Side-chain replacements in a minibinder against Host factor-I protein

The starting design is a 91-residue minibinder whose three helices lie against a largely helical surface of Host factor-I protein.

Target sequence: MKYMHMFFDSILMYLEHYEMPCTFVLSNGKPLKGKVVGRDKYMIYVETEEKQHFLFKSNVMDVIPNEKIDLKTAKESVKNHLSKKTRSGI

Starting design: MSEEEKKEAEEMRKQFKEQVEMFLKMLEAAKEEMKKAEGDEEAKENAQILAVFLVFSVLEDYDFLEKKGIATEEAEKAFAEFLEQALKVLD

This is the structural model for those sequences.
Amino acid sequence: MKYMHMFFDSILMYLEHYEMPCTFVLSNGKPLKGKVVGRDKYMIYVETEEKQHFLFKSNVMDVIPNEKIDLKTAKESVKNHLSKKTRSGI
Amino acid sequence: MSEEEKKEAEEMRKQFKEQVEMFLKMLEAAKEEMKKAEGDEEAKENAQILAVFLVFSVLEDYDFLEKKGIATEEAEKAFAEFLEQALKVLD
């Protein structure tokens, strides 16, 4: 089953949507604290308090959200979408 | 719509359908894990976290199809089926 890269992109989508502060562990072992503000096929766009970074996905070893995932909010979003068939845009 | 735009729209719809089909299989596996591990709250939470990430991916991609005006009835049905199965995992 070929879901690992799709799953990583799904995580990034969630983190971007909720503007969740994260720690990115880079391939050199250095942490980078910021939030996902965009992405494309090869890169993650990360904003820190002072700068913007463009990280190659291949150079990110780990992504550590600073907050727990909120399952209750996610459930409500799914239920609301089913009743209305629309969701606020990207 | 130009011929090139029609080909792009069909490819986007095909990619969405393939994503939904794969994610439905992942949701089914998550449901089976929850049944096998009934009473294990950590296993339940892990399955639900997986479902959350899959939901956000599908929602964003379907929303893109809708904004482009290229969502079809087939895509809408696949989307609705996915959300219903995701709710079963999140419940």
């Amino acid at each position: 089953m070929k879901y690992m890269h799709m799953f990583f992109d799904s995580i990034l989508m969630y983190l971007e949507h909720y503007e969740m502060p994260c720690t990115f562990v880079l391939s050199n072992g250095k942490p980078l604290k910021g939030k996902v503000v965009g992405r494309d096929k090869y890169m993650i766009y990360v904003e820190t308090e002072e700068k913007q970074h463009f990280l190659f996905k291949s150079n990110v070893m780990d992504v550590i959200p600073n907050e727990k995932i909120d399952l209750k909010t996610a459930k409500e979003s799914v239920k609301n979408h089913l009743s209305k068939k629309t969701r606020s845009g990207i | 719509m130009s011929e090139e735009e029609k080909k792009e729209a069909e490819e986007m719809r095909k990619q969405f359908k393939e994503q939904v089909e794969m994610f439905l299989k992942m949701l089914e596996a998550a449901k089976e894990e929850m049944k096998k591990a009934e009473g294990d709250e950590e296993a339940k939470e892990n399955a639900q976290i997986l479902a959350v990430f899959l939901v956000f991916s599908v929602l964003e991609d379907y929303d893109f199809l809708e904004k482009k005006g290229i969502a079809t009835e087939e895509a809408e049905k696949a989307f609705a089926e996915f959300l219903e199965q995701a709710l079963k995992v999140l419940d």

The binder's first helix covers the target's N-terminal loop around Met6. Its second sets Val52, Phe53 and Phe56 against a patch that includes target Phe7, Ile11 and Tyr14. Its third lays Leu83, Leu87 and Leu90 along the target helix bearing Lys75, Val78 and Leu82, while binder Glu76 forms a salt bridge with target Lys85.

All structures and outcomes here are computed predictions, and no binding has been measured. Each mutant carries two replacements in the binder and is compared with the reference, the best design up to that point.

1. Alanine 80 to valine, with aspartate 91 to glutamate, is a large predicted gain for binding. In the third helix, Ala80 only grazes target Leu82, whereas the bulkier valine rests against target Lys85. The longer terminal Glu91 just reaches target Lys75, although binder Leu90 loses its backbone hydrogen bond to that lysine. Fuller packing may explain the gain, but neither replacement is isolated. This mutant becomes the reference.

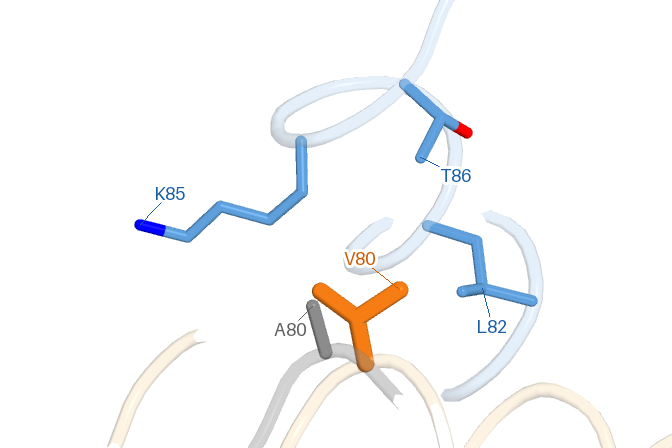
Alanine 80 to valine, with the old side chain gray, the new one orange, and target Leu82, Lys85 and Thr86 blue. The close-ups each come from a single predicted structure, whose polar contacts are dashed; the discussion ignores those that don't recur across predictions.

2. With glutamate 60 to aspartate and leucine 83 to methionine, the binder is predicted to rank below the reference. The shorter acid still meets target Met13. Leu83 spans target Val78, His81 and Leu82, but methionine misses the histidine, suggesting that a flexible, unbranched chain fits this site less well. The reference stands.

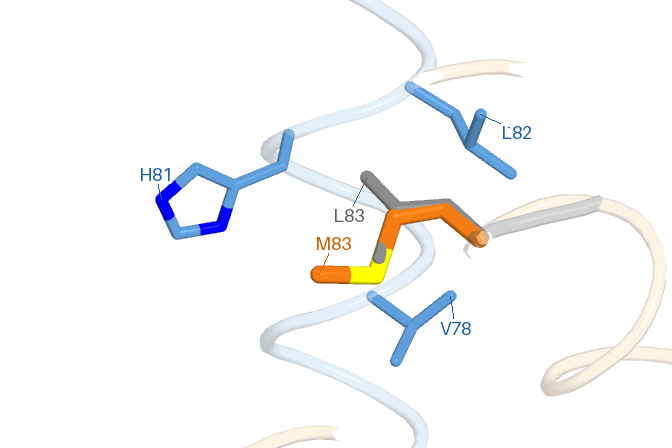
Leucine 83 to methionine beside target Val78, His81 and Leu82.

3. Tyrosine 62 to phenylalanine and phenylalanine 79 to serine give a mutant that, as modelled, is probably indistinguishable from the reference. Position 62 trades a faint contact with target Lys85 for packing against target His81. Ser79 hydrogen-bonds to that histidine, where Phe79 had rested its ring. The changes may offset each other, and neither is kept.

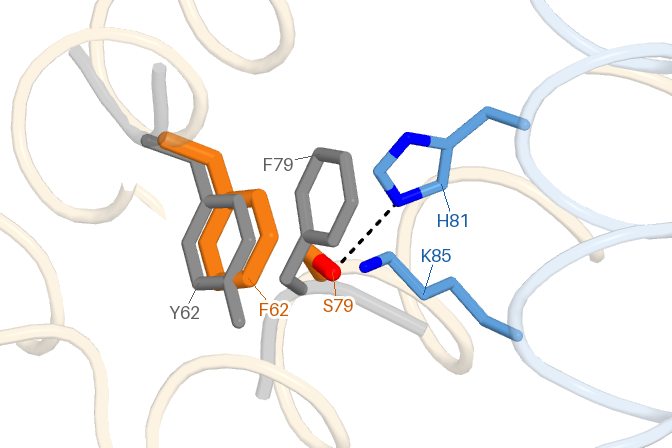
Phenylalanine 79 to serine and tyrosine 62 to phenylalanine, with target His81 and Lys85.

4. Computed affinity following glutamate 45 to aspartate and leucine 90 to phenylalanine turns out essentially unchanged. Position 45 gives up only a marginal contact with target Lys68. Phe90 covers target Ala74 and Lys75 just as leucine does, so the ring appears to add little. The reference is retained.

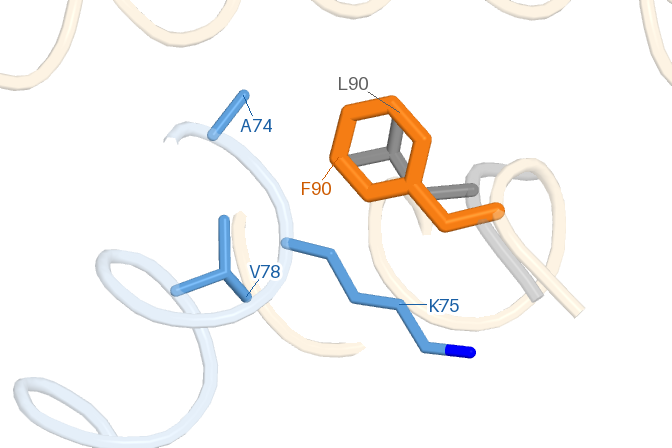
Leucine 90 to phenylalanine near target Ala74, Lys75 and Val78.

5. Once leucine 83 is changed to alanine and glutamate 91 to aspartate, the binder is expected to grip far more loosely than the reference does. Alanine keeps target Leu82 but cannot reach Val78 or His81, probably leaving a hydrophobic site underfilled. Position 91 shifts its light touch from target Lys75 to Lys79 and may share in the loss. Both replacements are discarded.

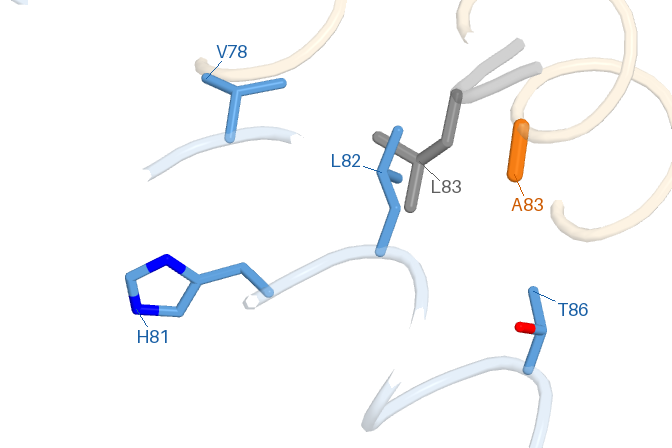
Leucine 83 to alanine, with target Val78, His81, Leu82 and Thr86.

6. Leucine 50 to lysine, with leucine 59 to isoleucine, is a predicted gain for binding. Both second-helix positions keep their partners: Lys50 lies against target Phe7, presumably through its hydrocarbon stem, and Ile59 against target His81. Binder Ser57 also picks up target Met13, but the contacts do not clearly explain the improvement. Both replacements enter the reference.

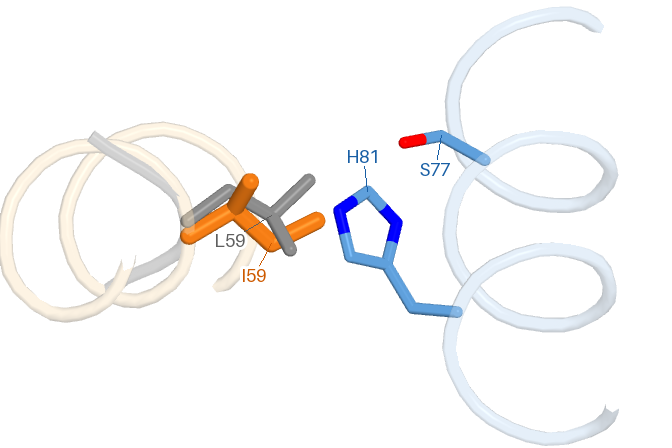
Leucine 59 to isoleucine beside target Ser77 and His81.

7. With lysine 50 to methionine and phenylalanine 79 to leucine, the binder is expected to rank alongside the reference. Methionine meets target Phe7 as lysine does. Leu79 loses the ring's contact with target His81, and binder Leu83 also parts from that histidine, so these contacts seem dispensable here. Neither replacement is carried forward.

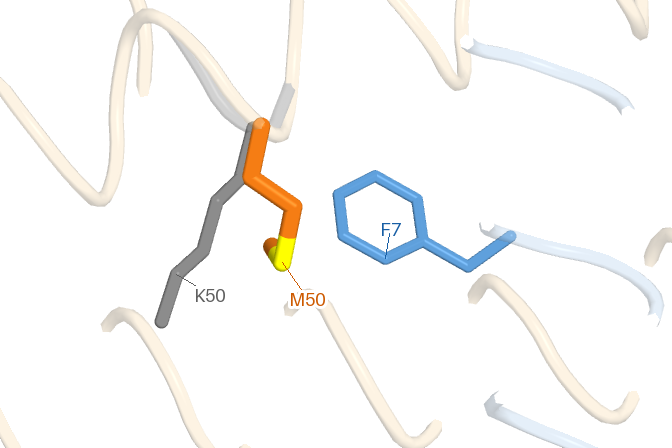
Lysine 50 to methionine next to target Phe7.

8. Phenylalanine 23 to leucine and phenylalanine 56 to methionine make a binder predicted to be far looser than the reference. Position 23 still meets target Met6, and position 56 still meets target Met13, Tyr14, His17 and Tyr18, so their partners do not explain the loss. A flat, rigid ring may suit the aromatic surroundings of position 56 better, but two rings go at once. The mutant is set aside.

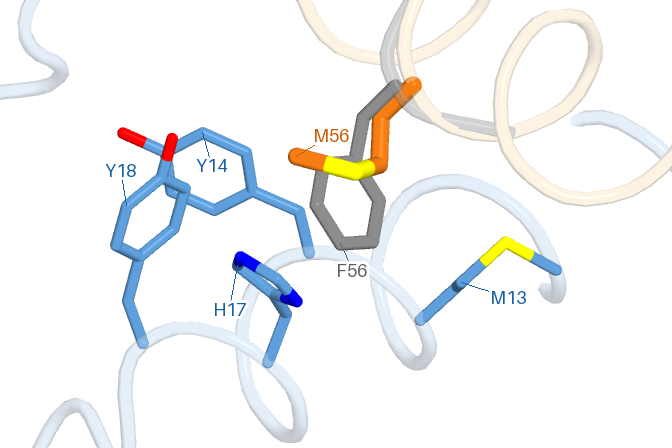
Phenylalanine 56 to methionine among target Met13, Tyr14, His17 and Tyr18.

9. Modelled affinity following methionine 22 to phenylalanine and leucine 83 to phenylalanine turns out much lower. Met22 nestles against target Lys2, Tyr3 and Met6, whereas Phe22 only skims target Met4, His5 and Met6. Of leucine's three target partners, Phe83 keeps just Leu82. The whole binder shifts, suggesting that at least one ring is too bulky for its site. The reference stands.

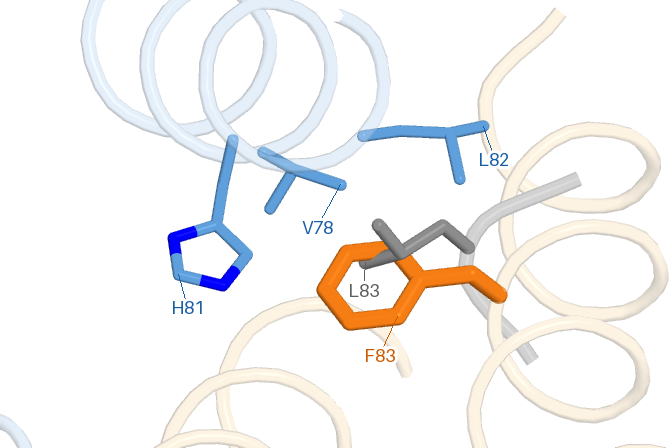
Leucine 83 to phenylalanine beside target Val78, His81 and Leu82.

10. Once aspartate 61 is changed to asparagine and phenylalanine 79 to leucine, the binder is predicted to grip about as tightly as the reference does. Position 61 brushes target Met13 with or without its charge. Leu79 again loses touch with target His81, supporting the inference that this ring contributes little here. Neither replacement is kept.

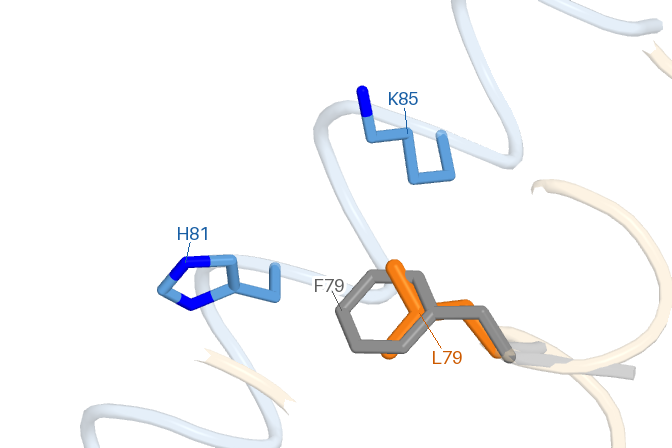
Phenylalanine 79 to leucine, with target His81 and Lys85.

11. Phenylalanine 53 to asparagine, with leucine 90 to tryptophan, is a large predicted loss for binding. In the reference, Phe53 sits among target Phe7, Ser10, Ile11, Tyr14 and Ile69, and Leu90 lies on target Ala74. The mutant cannot be placed reliably, so its contacts are unknown. A small polar amide probably suits that mostly hydrophobic pocket poorly, although the bulky tryptophan may also interfere. Both are dropped.

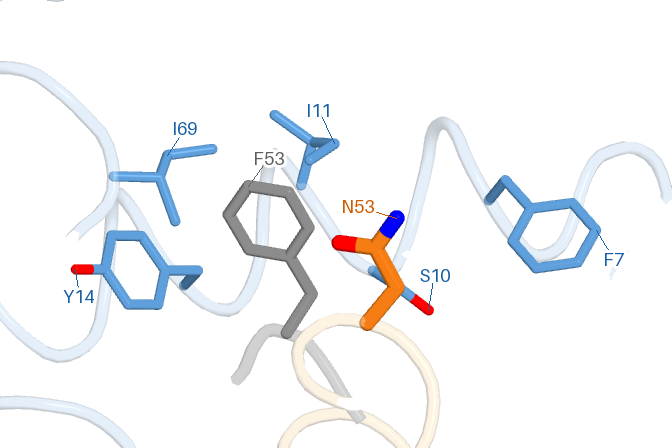
Phenylalanine 53 to asparagine, with target Phe7, Ser10, Ile11, Tyr14 and Ile69.

12. With valine 52 to tryptophan and phenylalanine 53 to isoleucine, the binder is computed to rank below the reference. Trp52 gives up target Ile69 but reaches target Ser77 and hydrogen-bonds to the backbone of target Asp70. Ile53 loses target Tyr14, and the first helix's contacts rearrange. The new interactions apparently fail to repay the disturbed packing, and the reference is retained.

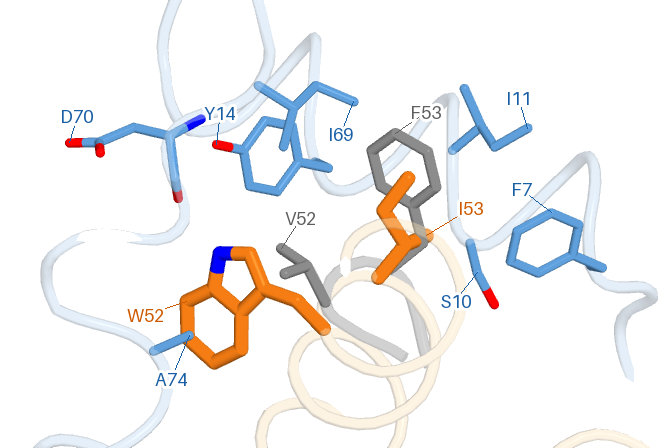
Valine 52 to tryptophan and phenylalanine 53 to isoleucine, with target residues including Phe7, Tyr14, Ile69 and Asp70.

13. Isoleucine 49 to threonine and phenylalanine 53 to proline give a binder that, as modelled, is probably looser than the reference. Thr49 preserves the contact with target Ile69, but Pro53 reaches neither that residue nor target Tyr14. Proline fills less of the pocket and lacks the amide hydrogen that a helix uses, and either may matter. The mutant is discarded.

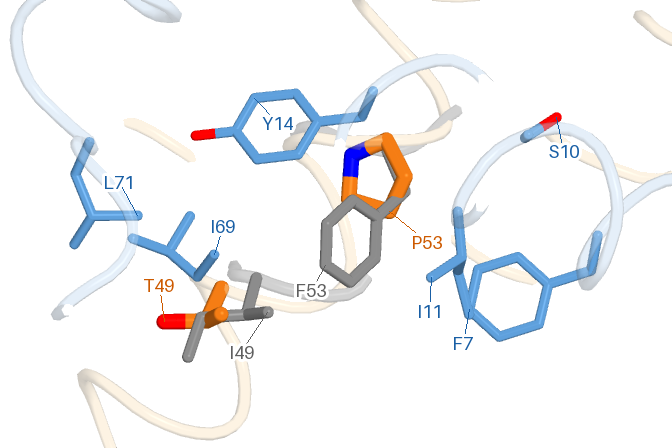
Phenylalanine 53 to proline and isoleucine 49 to threonine, with target residues including Phe7, Tyr14, Ile69 and Leu71.

14. Predicted affinity following isoleucine 49 to leucine and leucine 83 to methionine turns out lower. Leu49 still meets target Ile69, but Met83 retains only a glancing contact with target Leu82, and the binder moves on the target. Methionine at 83 has now accompanied a loss in two different pairings, which points to a preference for leucine's shape. The reference stands.

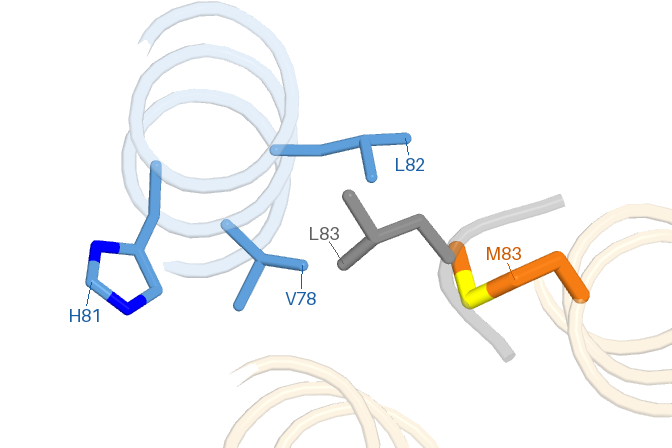
Leucine 83 to methionine, with target Val78, His81 and Leu82.

15. Once glutamate 76 and glutamate 91 are each changed to asparagine, the binder is expected to grip more tightly than the reference does. Asn76 gives up the salt bridge to target Lys85, and Asn91 still only grazes target Lys75, so the local contacts do not explain the gain. Farther away, the first helix resettles: binder Glu18 meets target Met4, and binder Gln19 hydrogen-bonds to the backbone of target His5. This mutant becomes the reference.

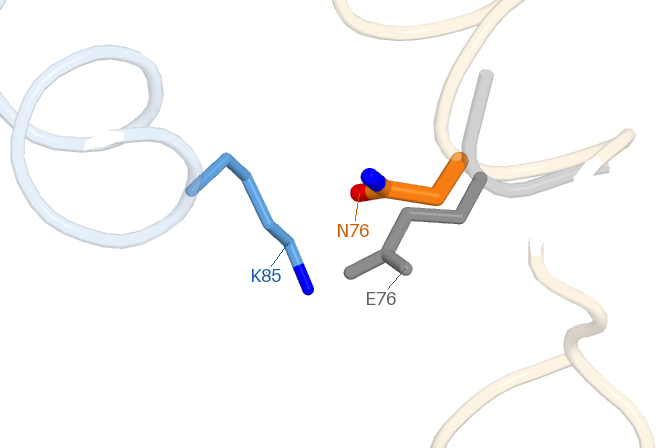
Glutamate 76 to asparagine near target Lys85.

16. Glutamate 66 to lysine, with phenylalanine 79 to tryptophan, is a predicted loss for binding. The charge reversal removes Glu66's salt bridge to target Lys85, while Trp79 keeps target His81 but also loses that lysine. With binder Glu76 already gone, the remaining bridge may matter more, though the two effects cannot be separated. Neither replacement is kept.

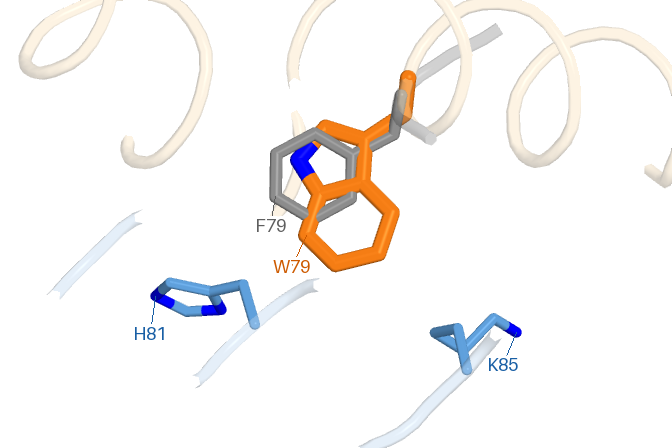
Phenylalanine 79 to tryptophan beside target His81 and Lys85.

17. With phenylalanine 53 to leucine and phenylalanine 79 to leucine, the binder is predicted to rank far below the reference. Leu53 loses target Ser10 but keeps its other partners, and Leu79 holds target Lys85 but not His81. Since earlier references tolerate Leu79, position 53 is the likelier cause: even a hydrophobic substitute seems unable to fill the pocket as the ring does. The mutant is set aside.

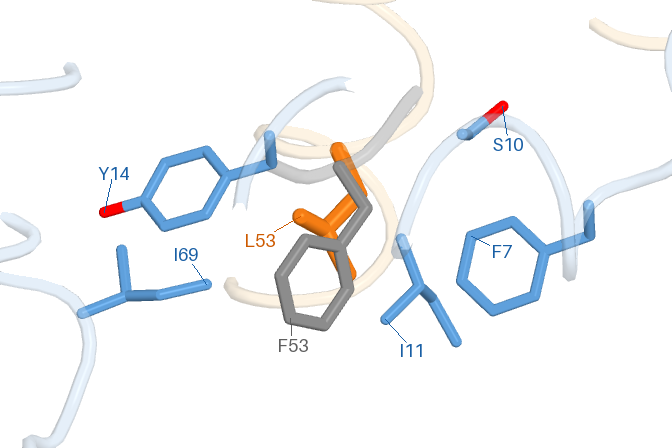
Phenylalanine 53 to leucine among target Phe7, Ser10, Ile11, Tyr14 and Ile69.

18. Glutamine 19 to lysine and phenylalanine 23 to tryptophan make a binder computed to be far looser than the reference. Lys19 lies on target Met6 and forfeits glutamine's hydrogen bond to the backbone of target His5. Trp23 keeps target Met6 and Phe7 but also leaves His5. Together they appear to spoil the first helix's fit against the loop, and the reference is retained.

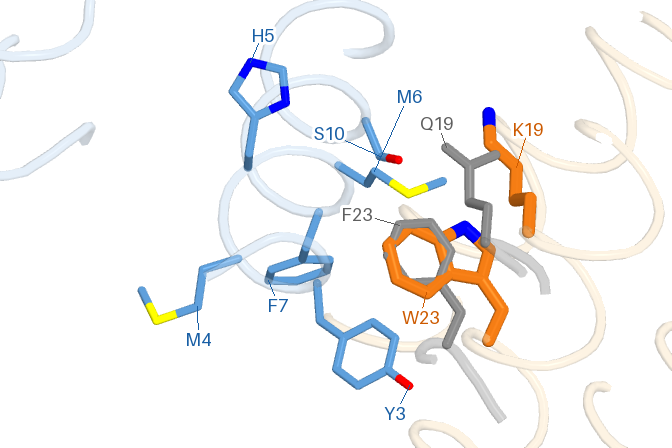
Phenylalanine 23 to tryptophan and glutamine 19 to lysine, with target Tyr3 through Phe7 and Ser10.

The best design overall is mutant 15, which is predicted to bind far better than the starting design. It differs from the start at binder Lys50, Ile59, Asn76, Val80 and Asn91.

Final design: MSEEEKKEAEEMRKQFKEQVEMFLKMLEAAKEEMKKAEGDEEAKENAQIKAVFLVFSVIEDYDFLEKKGIATEEANKAFVEFLEQALKVLN

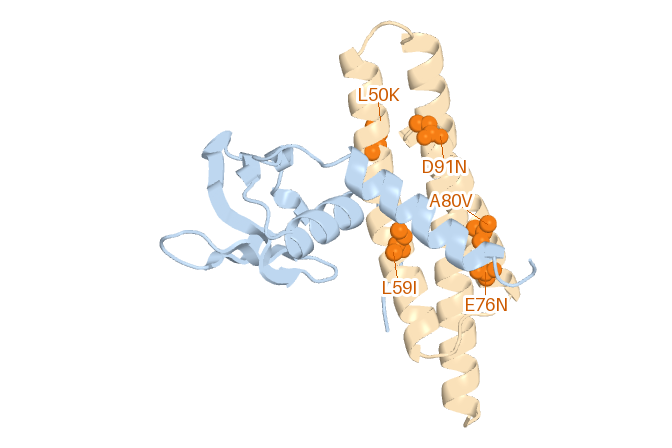
The final complex, with the target pale blue, the binder pale orange and the side chains that differ from the start as orange spheres.

The predictions favor an interface carried by closely fitted hydrophobic side chains, although paired replacements make each assignment an inference. The strongest cases are phenylalanine at binder position 53, in the pocket lined by target Phe7, Ile11, Tyr14 and Ile69, and leucine at binder position 83, against target Val78, His81 and Leu82. Every mutant that alters either fares worse. More tentatively, they favor binder Val52 and Phe56 beside target Tyr14, and binder Gln19, Met22 and Phe23 along the target's N-terminal loop, where the glutamine supplies a hydrogen bond. Around target Lys85, they favor a compact hydrophobic valine at binder position 80 and an acid at 66, while 76 can be neutral.

Binder positions 45, 50, 61, 62, 79 and 90 each accept at least one alternative without a net predicted cost. The changes to avoid are a polar, aliphatic or proline residue at binder position 53, a smaller, bulkier or more flexible one at 83, and the joint removal of the rings at 23 and 56. Larger aromatic side chains bring no predicted gain in any mutant that introduces them, so this target appears to reward matching shape over added bulk.